Client: The target is a PadR family transcriptional regulator from Thermotogae: MRNMRGRRMGMGRSWIELYLLLLIAEKPAHGYELSSRINDFEIPIFGVGQMGSLYRVLSSLEEMGLITSEWDTENTGPAKKNYKITTAGLEYLKASEIKIKRFRENVDKFLARLNDLNKI

The starting design is a 93-residue minibinder: SEEELKRDIAFAREFGNDLLGAIMDLREKIKGKEDPESIRDRASLEEFIAIVKALLEKIATQPLTQEDVEEIFEELGKVNKRFSKIRERQEAQ

Folding the sequences together gives this model.
């Protein structure tokens, strides 16, 4: 069994994995599109110099069987690699909802305590 | 490591090829538009094609250090950012 310690099932480093899975689940996409769209979530870990990390995550997701890729040859330009979500990828994404909800609750608790501190 | 470097080189090549294909596709889609904005956009797309082709040629013909690969990723990212703005504007029309 592959290592599950937060890379694929947890909330730590898996935020990028979850956002990429979400974007691919919404619409099959190429890597350059994903690099542009990931910034919509205002996650600052993918700047101009971090594109290697994005492709490493995509490679990891494909190795895990959560996404697949195929060559898109219907255009006039060079073929482009197109990523699409698998059934396993969609199930993984849906299963993350509980962990995401718990994370939201913890943030709300933090902010409530911070707000109380600011009343002094 | 040498294995990490080879992997990153392959990723840079993939990014460059994907981006080149996307830029050429948009160039073709707007080829007949004659408004001033589209004329400027086509000129920008030609510039982007030249830059990406040069970076891909560098990948194909030169021994690369890790610093070289990181610089190539940075340059491809800059092109992608400029290209995405043009693509979004053209798709909104």
């Amino acid at each position: 069994m592959r290592n599950m310690r937060g890379r694929r099932m947890g909330m730590g480093r898996s935020w990028i994995e979850l956002y990429l899975l979400l974007l691919i689940a919404e619409k099959p996409a190429h890597g350059y599109e994903l690099s542009s769209r990931i910034n919509d979530f205002e996650i600052p870990i993918f700047g101009v110099g971090q594109m290697g990390s994005l492709y490493r995550v995509l490679s990891s997701l494909e190795e895990m069987g959560l996404i697949t890729s195929e060559w898109d040859t219907e255009n006039t330009g060079p073929a482009k690699k197109n990523y699409k979500i698998t059934t396993a990828g969609l199930e993984y994404l849906k299963a993350s909802e509980i962990k995401i909800k718990r994370f939201r609750e913890n943030v709300d608790k933090f902010l409530a305590r911070l707000n109380d501190l600011n009343k002094i | 490591s040498e294995e990490e470097l080879k992997r990153d080189i392959a990723f840079a090549r993939e990014f460059g090829n994907d981006l080149l294909g996307a830029i050429m596709d948009l160039r073709e889609k707007i080829k007949g538009k004659e408004d001033p904005e589209s004329i400027r956009d086509r000129a920008s797309l030609e510039e982007f094609i030249a830059i990406v082709k040069a970076l891909l040629e560098k990948i194909a013909t030169q021994p690369l250090t890790q610093e070289d690969v990181e610089e190539i990723f940075e340059e491809l990212g800059k092109v992608n950012k400029r290209f995405s703005k043009i693509r979004e504007r053209q798709e909104a029309q």

How does it sit?

Consultant: Every structure and binding effect here is computed, not measured. On the binder's first helix, Asp8 forms a salt bridge with target Arg56, Phe11, Glu14 and Phe15 gather around target Tyr55, and Asp18 hydrogen-bonds to the backbone of target Lys81. Farther along, this helix meets the target loop around Pro78. On the third helix, Phe73 rests against target Met51 and Gly52, while Asn80 hydrogen-bonds to target Ser35 and the Tyr32 backbone.

Client: What does tyrosine in place of the binder's Ser84 do?

Consultant: Predicted affinity is about the same. This third-helix position trades a hydrogen bond with target Ser36 for ring packing against target Glu33, Ser36 and Arg37, apparently an even exchange. The starting design stays.

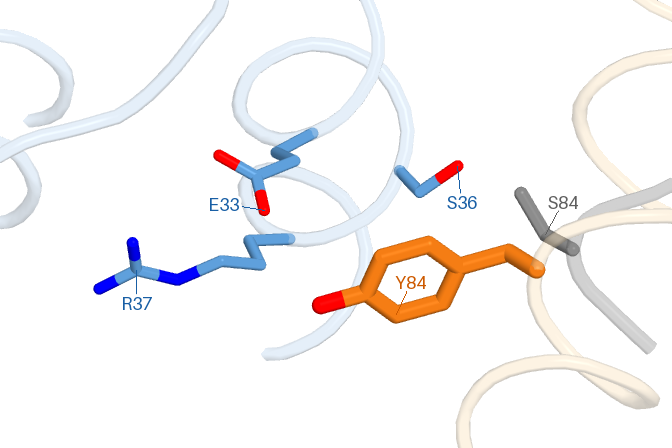
Tyrosine in place of Ser84, with the old side chain gray, the new one orange, and target Glu33, Ser36 and Arg37 blue. In every panel, a dashed line is a polar contact in that particular model; some don't hold up in repeat predictions, and the text doesn't count them.

Client: And tyrosine in place of Asn17, serine in place of Glu28 and aspartate in place of Glu74?

Consultant: Computed binding goes down. Originally, Asn17 and Glu28 graze the target loop, and Glu74 lies against target Val48. The variant has no reliable modelled position, so contacts cannot show which mutation matters.

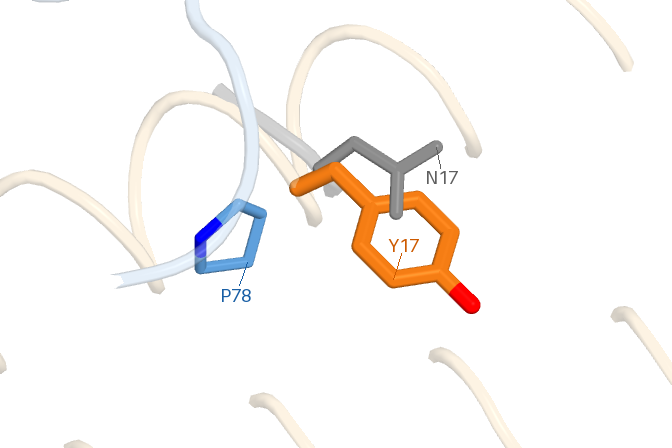
Tyrosine in place of Asn17, beside target Pro78.

Client: What about isoleucine in place of Leu19, tyrosine in place of Phe73 and serine in place of Arg87?

Consultant: The set is predicted to be tolerated, with no gain, and is not kept. Isoleucine skims target Tyr32 as leucine does, and tyrosine preserves the aromatic packing on target Met51 and Gly52. Serine gives up only faint contacts, though elsewhere Asp18 loses its bond to the target backbone.

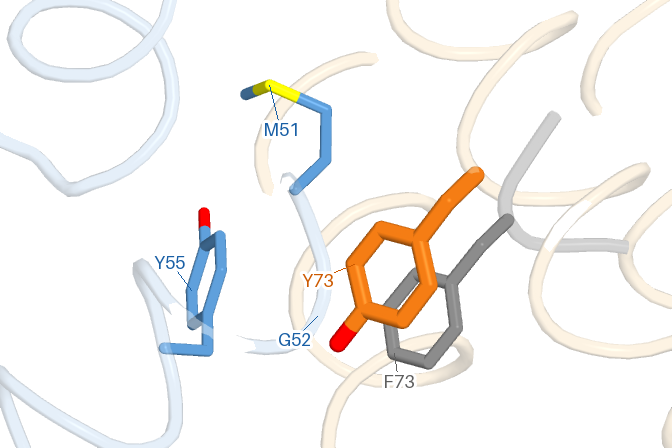
Tyrosine in place of Phe73, with target Met51, Gly52 and Tyr55.

Client: Tryptophan in place of Asp8, tyrosine in place of Phe73 and histidine in place of Asn80?

Consultant: This step comes out behind in the prediction, with no dependable placement. Tryptophan cannot reproduce the salt bridge to target Arg56, and histidine may not fit asparagine's hydrogen bonds. They are likelier causes than Tyr73, which also appears in the tolerated set.

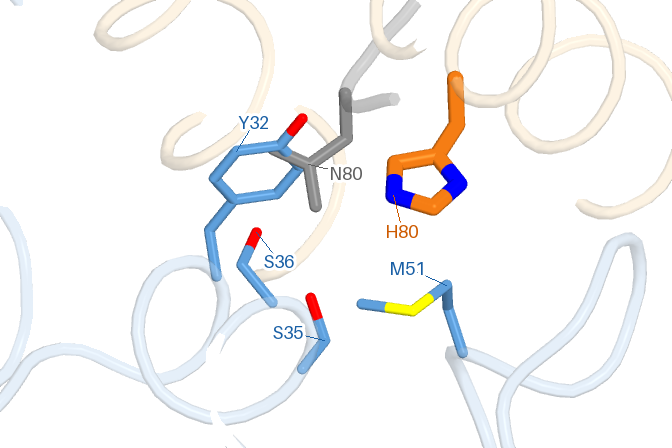
Histidine in place of Asn80, among target Tyr32, Ser35, Ser36 and Met51.

Client: How does tryptophan in place of Gly21 fare alone?

Consultant: Predicted affinity is lower. This first-helix glycine lightly touches target Gly77, Pro78 and Lys80. The variant's position is uncertain, but having no side chain plausibly lets the helix approach the loop, leaving little room for a large ring.

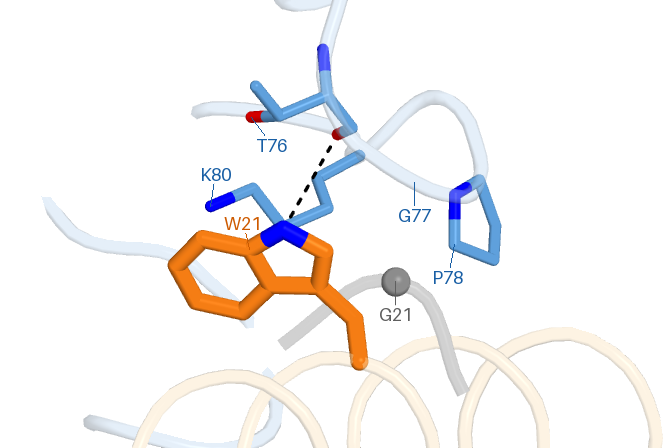
Tryptophan in place of Gly21, with target Thr76, Gly77, Pro78 and Lys80.

Client: What of threonine in place of Asp18, phenylalanine in place of Gly21 and tyrosine in place of Met24?

Consultant: Computed binding drops sharply, and no clear arrangement emerges. Threonine may fail to reach the target Lys81 backbone, while the rings may crowd the loop where binder Met24 normally rests on target Gly77.

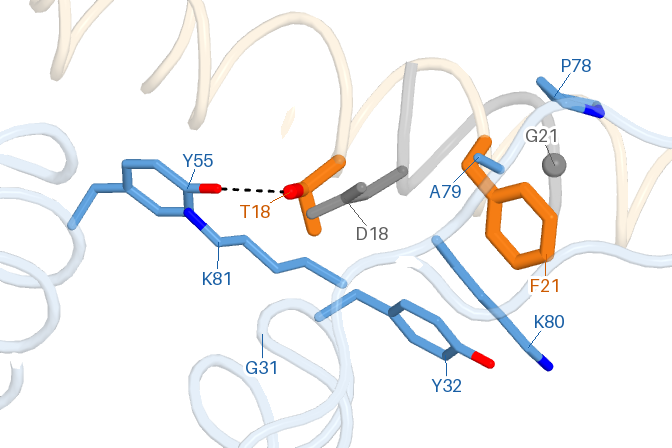
Threonine in place of Asp18 and phenylalanine in place of Gly21, near target Tyr32, Pro78 and Lys81.

Client: Tryptophan in place of Asp18, leucine in place of the binder's Gly77 and serine in place of Lys78?

Consultant: These are predicted to be very damaging. The two third-helix residues have no consistent target contact to lose, which points toward Asp18 and its backbone hydrogen bond. Without a trustworthy structure, though, crowding by leucine remains possible.

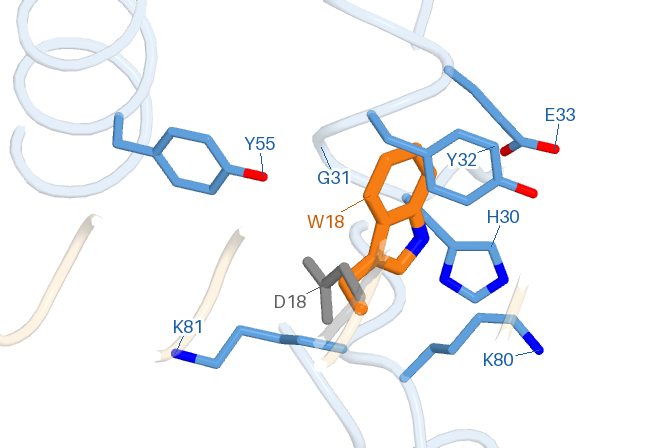
Tryptophan in place of Asp18, overlaid on the earlier design's pose, near target Tyr32, Tyr55 and Lys81.

Client: And glutamate in place of Asp8, with leucine in place of both Gly21 and Ala22?

Consultant: Predicted affinity is much lower, and the binder cannot be placed with confidence. Glutamate retains the charge that pairs with target Arg56. The likelier problem is bulk, since Gly21 faces the target loop and Ala22 sits against target Tyr32.

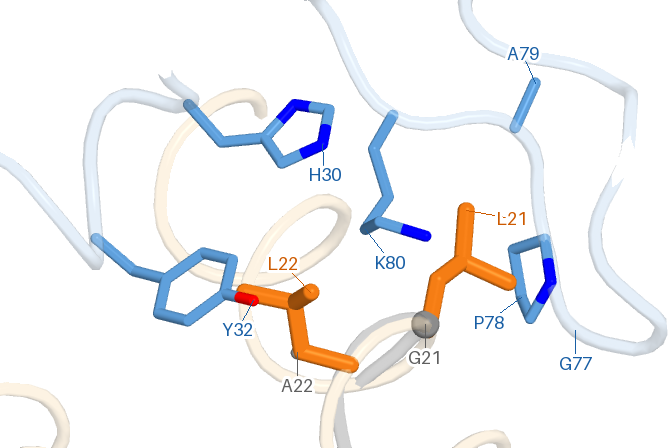
Leucine in place of Gly21 and Ala22, overlaid on the earlier design's pose, near target Tyr32, Pro78 and Lys80.

Client: Methionine in place of Gly21, with valine in place of both Lys78 and Asn80?

Consultant: The combination falls behind in the prediction. Its geometry is unresolved, but methionine may crowd the loop, and valine's side chain cannot hydrogen-bond to target Tyr32 or Ser35. Either could contribute.

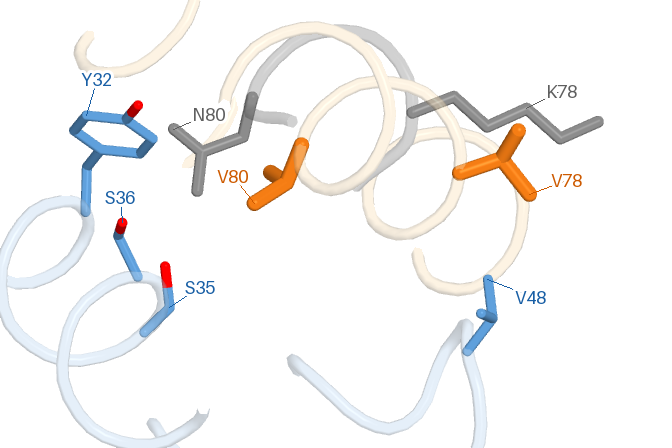
Valine in place of Asn80 and Lys78, with target Tyr32, Ser35, Ser36 and Val48.

Client: What about methionine in place of Glu14, tryptophan in place of Phe15 and glutamate in place of Asp18?

Consultant: Computed binding goes down steeply, leaving the start as the best design so far. Methionine cannot supply Glu14's salt bridge to target Lys81 and is a poor hydrogen-bond partner for target Tyr83. Tryptophan may overfill Phe15's space among target Tyr32, Met51 and Tyr55. No reliable structure confirms either explanation.

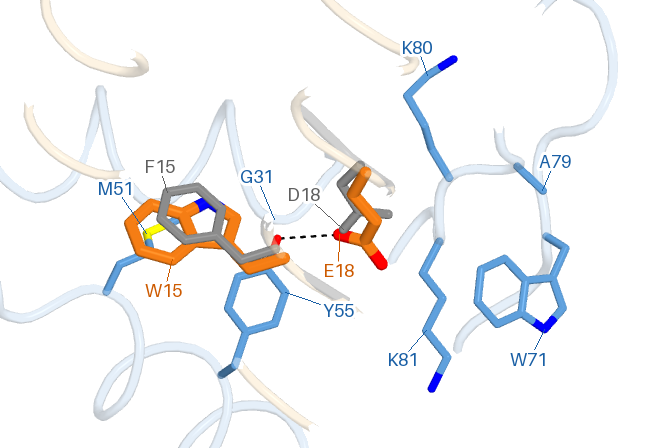
Glutamate in place of Asp18 and tryptophan in place of Phe15, near target Met51, Tyr55 and Lys81.

Client: Glutamine in place of Glu14, glutamate in place of Asp18 and arginine in place of Glu88?

Consultant: Predicted affinity is higher, and all three carry forward. Gln14 loses the salt bridge but still packs against target Tyr55 and hydrogen-bonds to target Tyr83. The longer Glu18 keeps its backbone bond, adding a hydrogen bond to target Tyr55 and packing on target Lys80. On the third helix, where Glu88 has no stable partner, Arg88 hydrogen-bonds to target Ser36 and pairs with the oppositely charged target Asp40. No single mutation can take the credit.

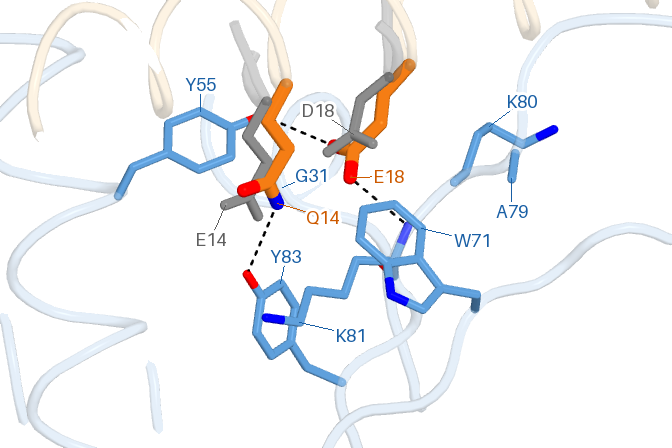
Glutamate in place of Asp18 and glutamine in place of Glu14, near target Tyr55, Lys80, Lys81 and Tyr83.

Client: From there, tyrosine in place of Arg7, asparagine in place of Glu70 and serine in place of Asn80?

Consultant: That step comes out far behind in the prediction. Of the replaced residues, only Asn80 steadily engages the target, through the Tyr32 backbone. Serine may be too short for that bond, although the variant's placement is uncertain.

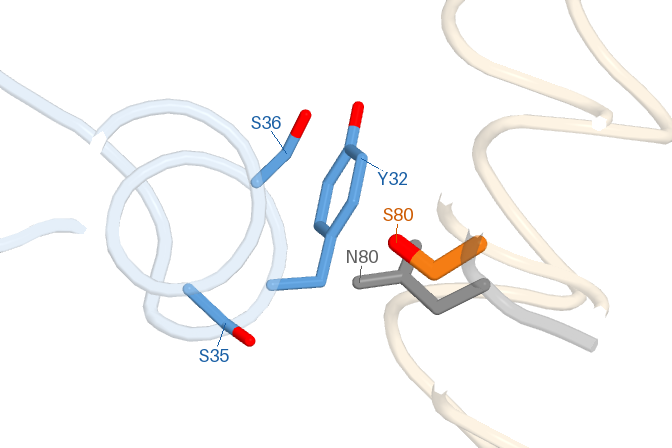
Serine in place of Asn80, beside target Tyr32, Ser35 and Ser36.

Client: What does leucine in place of Phe11 do?

Consultant: Computed binding goes up greatly, making this the best design so far. Leucine packs against the same target residues, Tyr55, Arg56 and Ser59. Elsewhere, binder Glu70 gains a salt bridge to target Arg56 and Asn80 a hydrogen bond to target Ser35, while Ser84 and Arg88 lose theirs to target Ser36. The smaller hydrophobic side chain may let both helices settle more favorably.

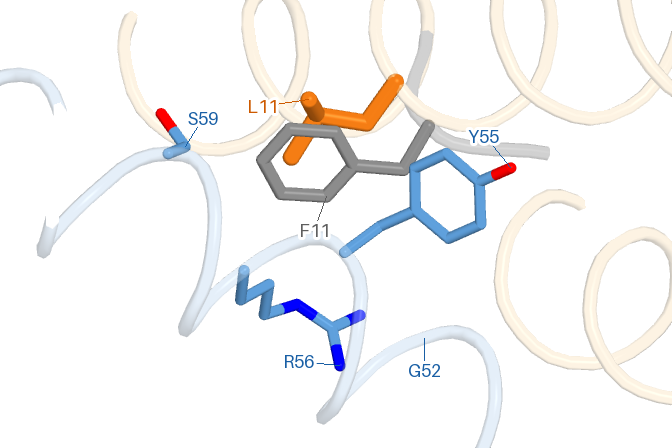
Leucine in place of Phe11, with target Gly52, Tyr55, Arg56 and Ser59.

Client: Arginine in place of the binder's Lys81, leucine in place of Phe83 and glutamine in place of Ser84?

Consultant: Predicted affinity holds about level, so these are not kept. Arg81 trades packing on target Val48 for a glancing contact with Gly49, Leu83 loses a faint touch on target Tyr32, and Gln84 only brushes the surface. A new salt bridge from binder Arg87 to target Glu33 may compensate.

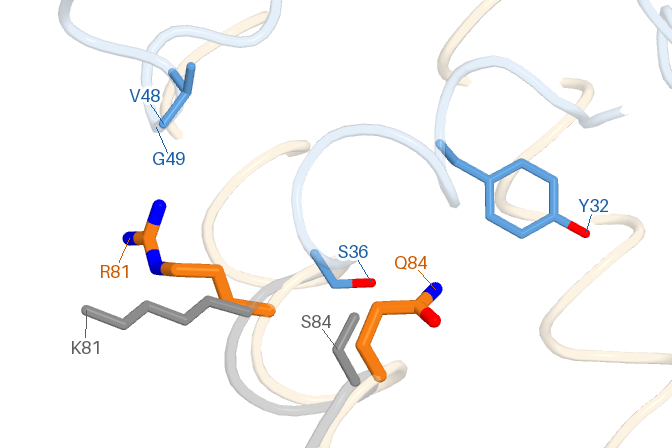
Arginine in place of Lys81 and glutamine in place of Ser84, with target Tyr32, Ser36, Val48 and Gly49.

Client: And valine in place of Asn80 by itself?

Consultant: It is predicted to be severely damaging. Asparagine packs against target Tyr32 and hydrogen-bonds to its backbone and to Ser35, whereas valine hardly reaches either. Binder Phe15 also loses its packing on Tyr32. This isolates position 80 and suggests that its polar amide matters.

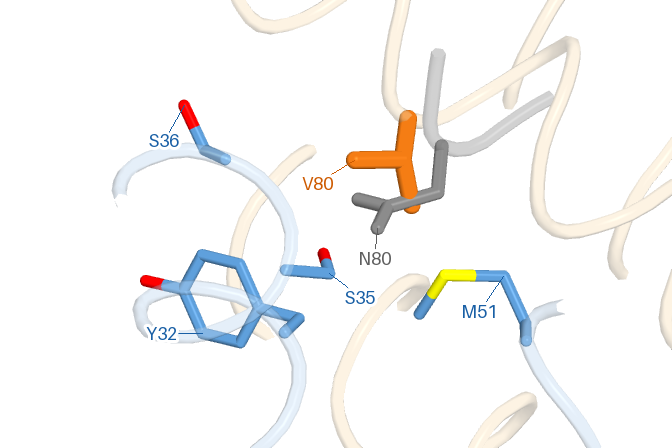
Valine in place of Asn80, among target Tyr32, Ser35, Ser36 and Met51.

Client: Alanine in place of Phe15, aspartate in place of Glu18 and glutamate in place of Arg87?

Consultant: This set comes out ahead in the prediction and is kept. Ala15 retains contact with target Tyr55 but gives up Tyr32 and Met51, against which binder Leu19 and Asn80, respectively, now pack. Asp18 keeps its hydrogen bonds to target Tyr55 and Lys81. Binder positions 87, 80 and 25 lose bonds to target Ser36, Ser35 and Asn75, respectively. Repacking around the small alanine may outweigh those losses, but the contacts do not clearly explain the gain.

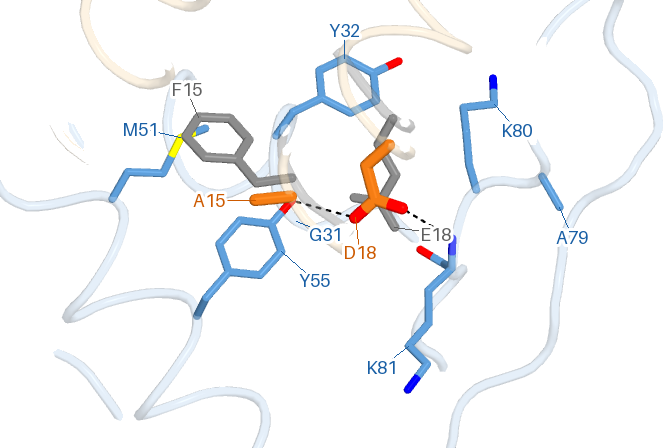
Aspartate in place of Glu18 and alanine in place of Phe15, near target Tyr32, Met51, Tyr55 and Lys81.

Client: Which design ranks highest overall?

Consultant: That last variant, with a confidently modelled interface and much higher predicted affinity than the start. It carries Leu11, Gln14, Ala15, Glu87 and Arg88, with position 18 back at aspartate: SEEELKRDIALARQAGNDLLGAIMDLREKIKGKEDPESIRDRASLEEFIAIVKALLEKIATQPLTQEDVEEIFEELGKVNKRFSKIERRQEAQ

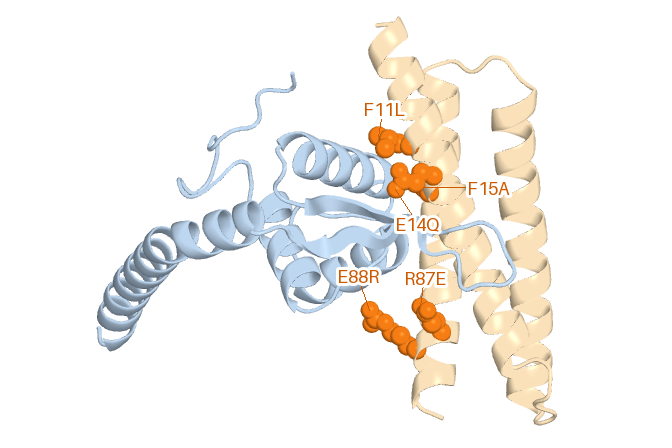
The final complex, with the target pale blue, the binder pale orange and side chains that differ from the start as orange spheres.

Client: What does this target want from a binder?

Consultant: The predictions favor modestly sized side chains on the first helix around target Tyr55: leucine over phenylalanine at 11 and, less certainly, alanine at 15. They favor a hydrogen-bonding residue at 14 for target Tyr83, and aspartate or glutamate at 18 for the target Lys81 backbone. The third helix does best with asparagine at 80 for the target Tyr32 backbone, and accepts phenylalanine or tyrosine at 73 over target Met51.

The top design also matches charges, with Asp8 and Glu70 facing target Arg56, Asp25 facing target Lys80, and Arg88 facing target Asp40. Avoid adding bulk at Gly21 beside the target loop, and avoid replacing Asn80: every variant that does either falls behind in the prediction.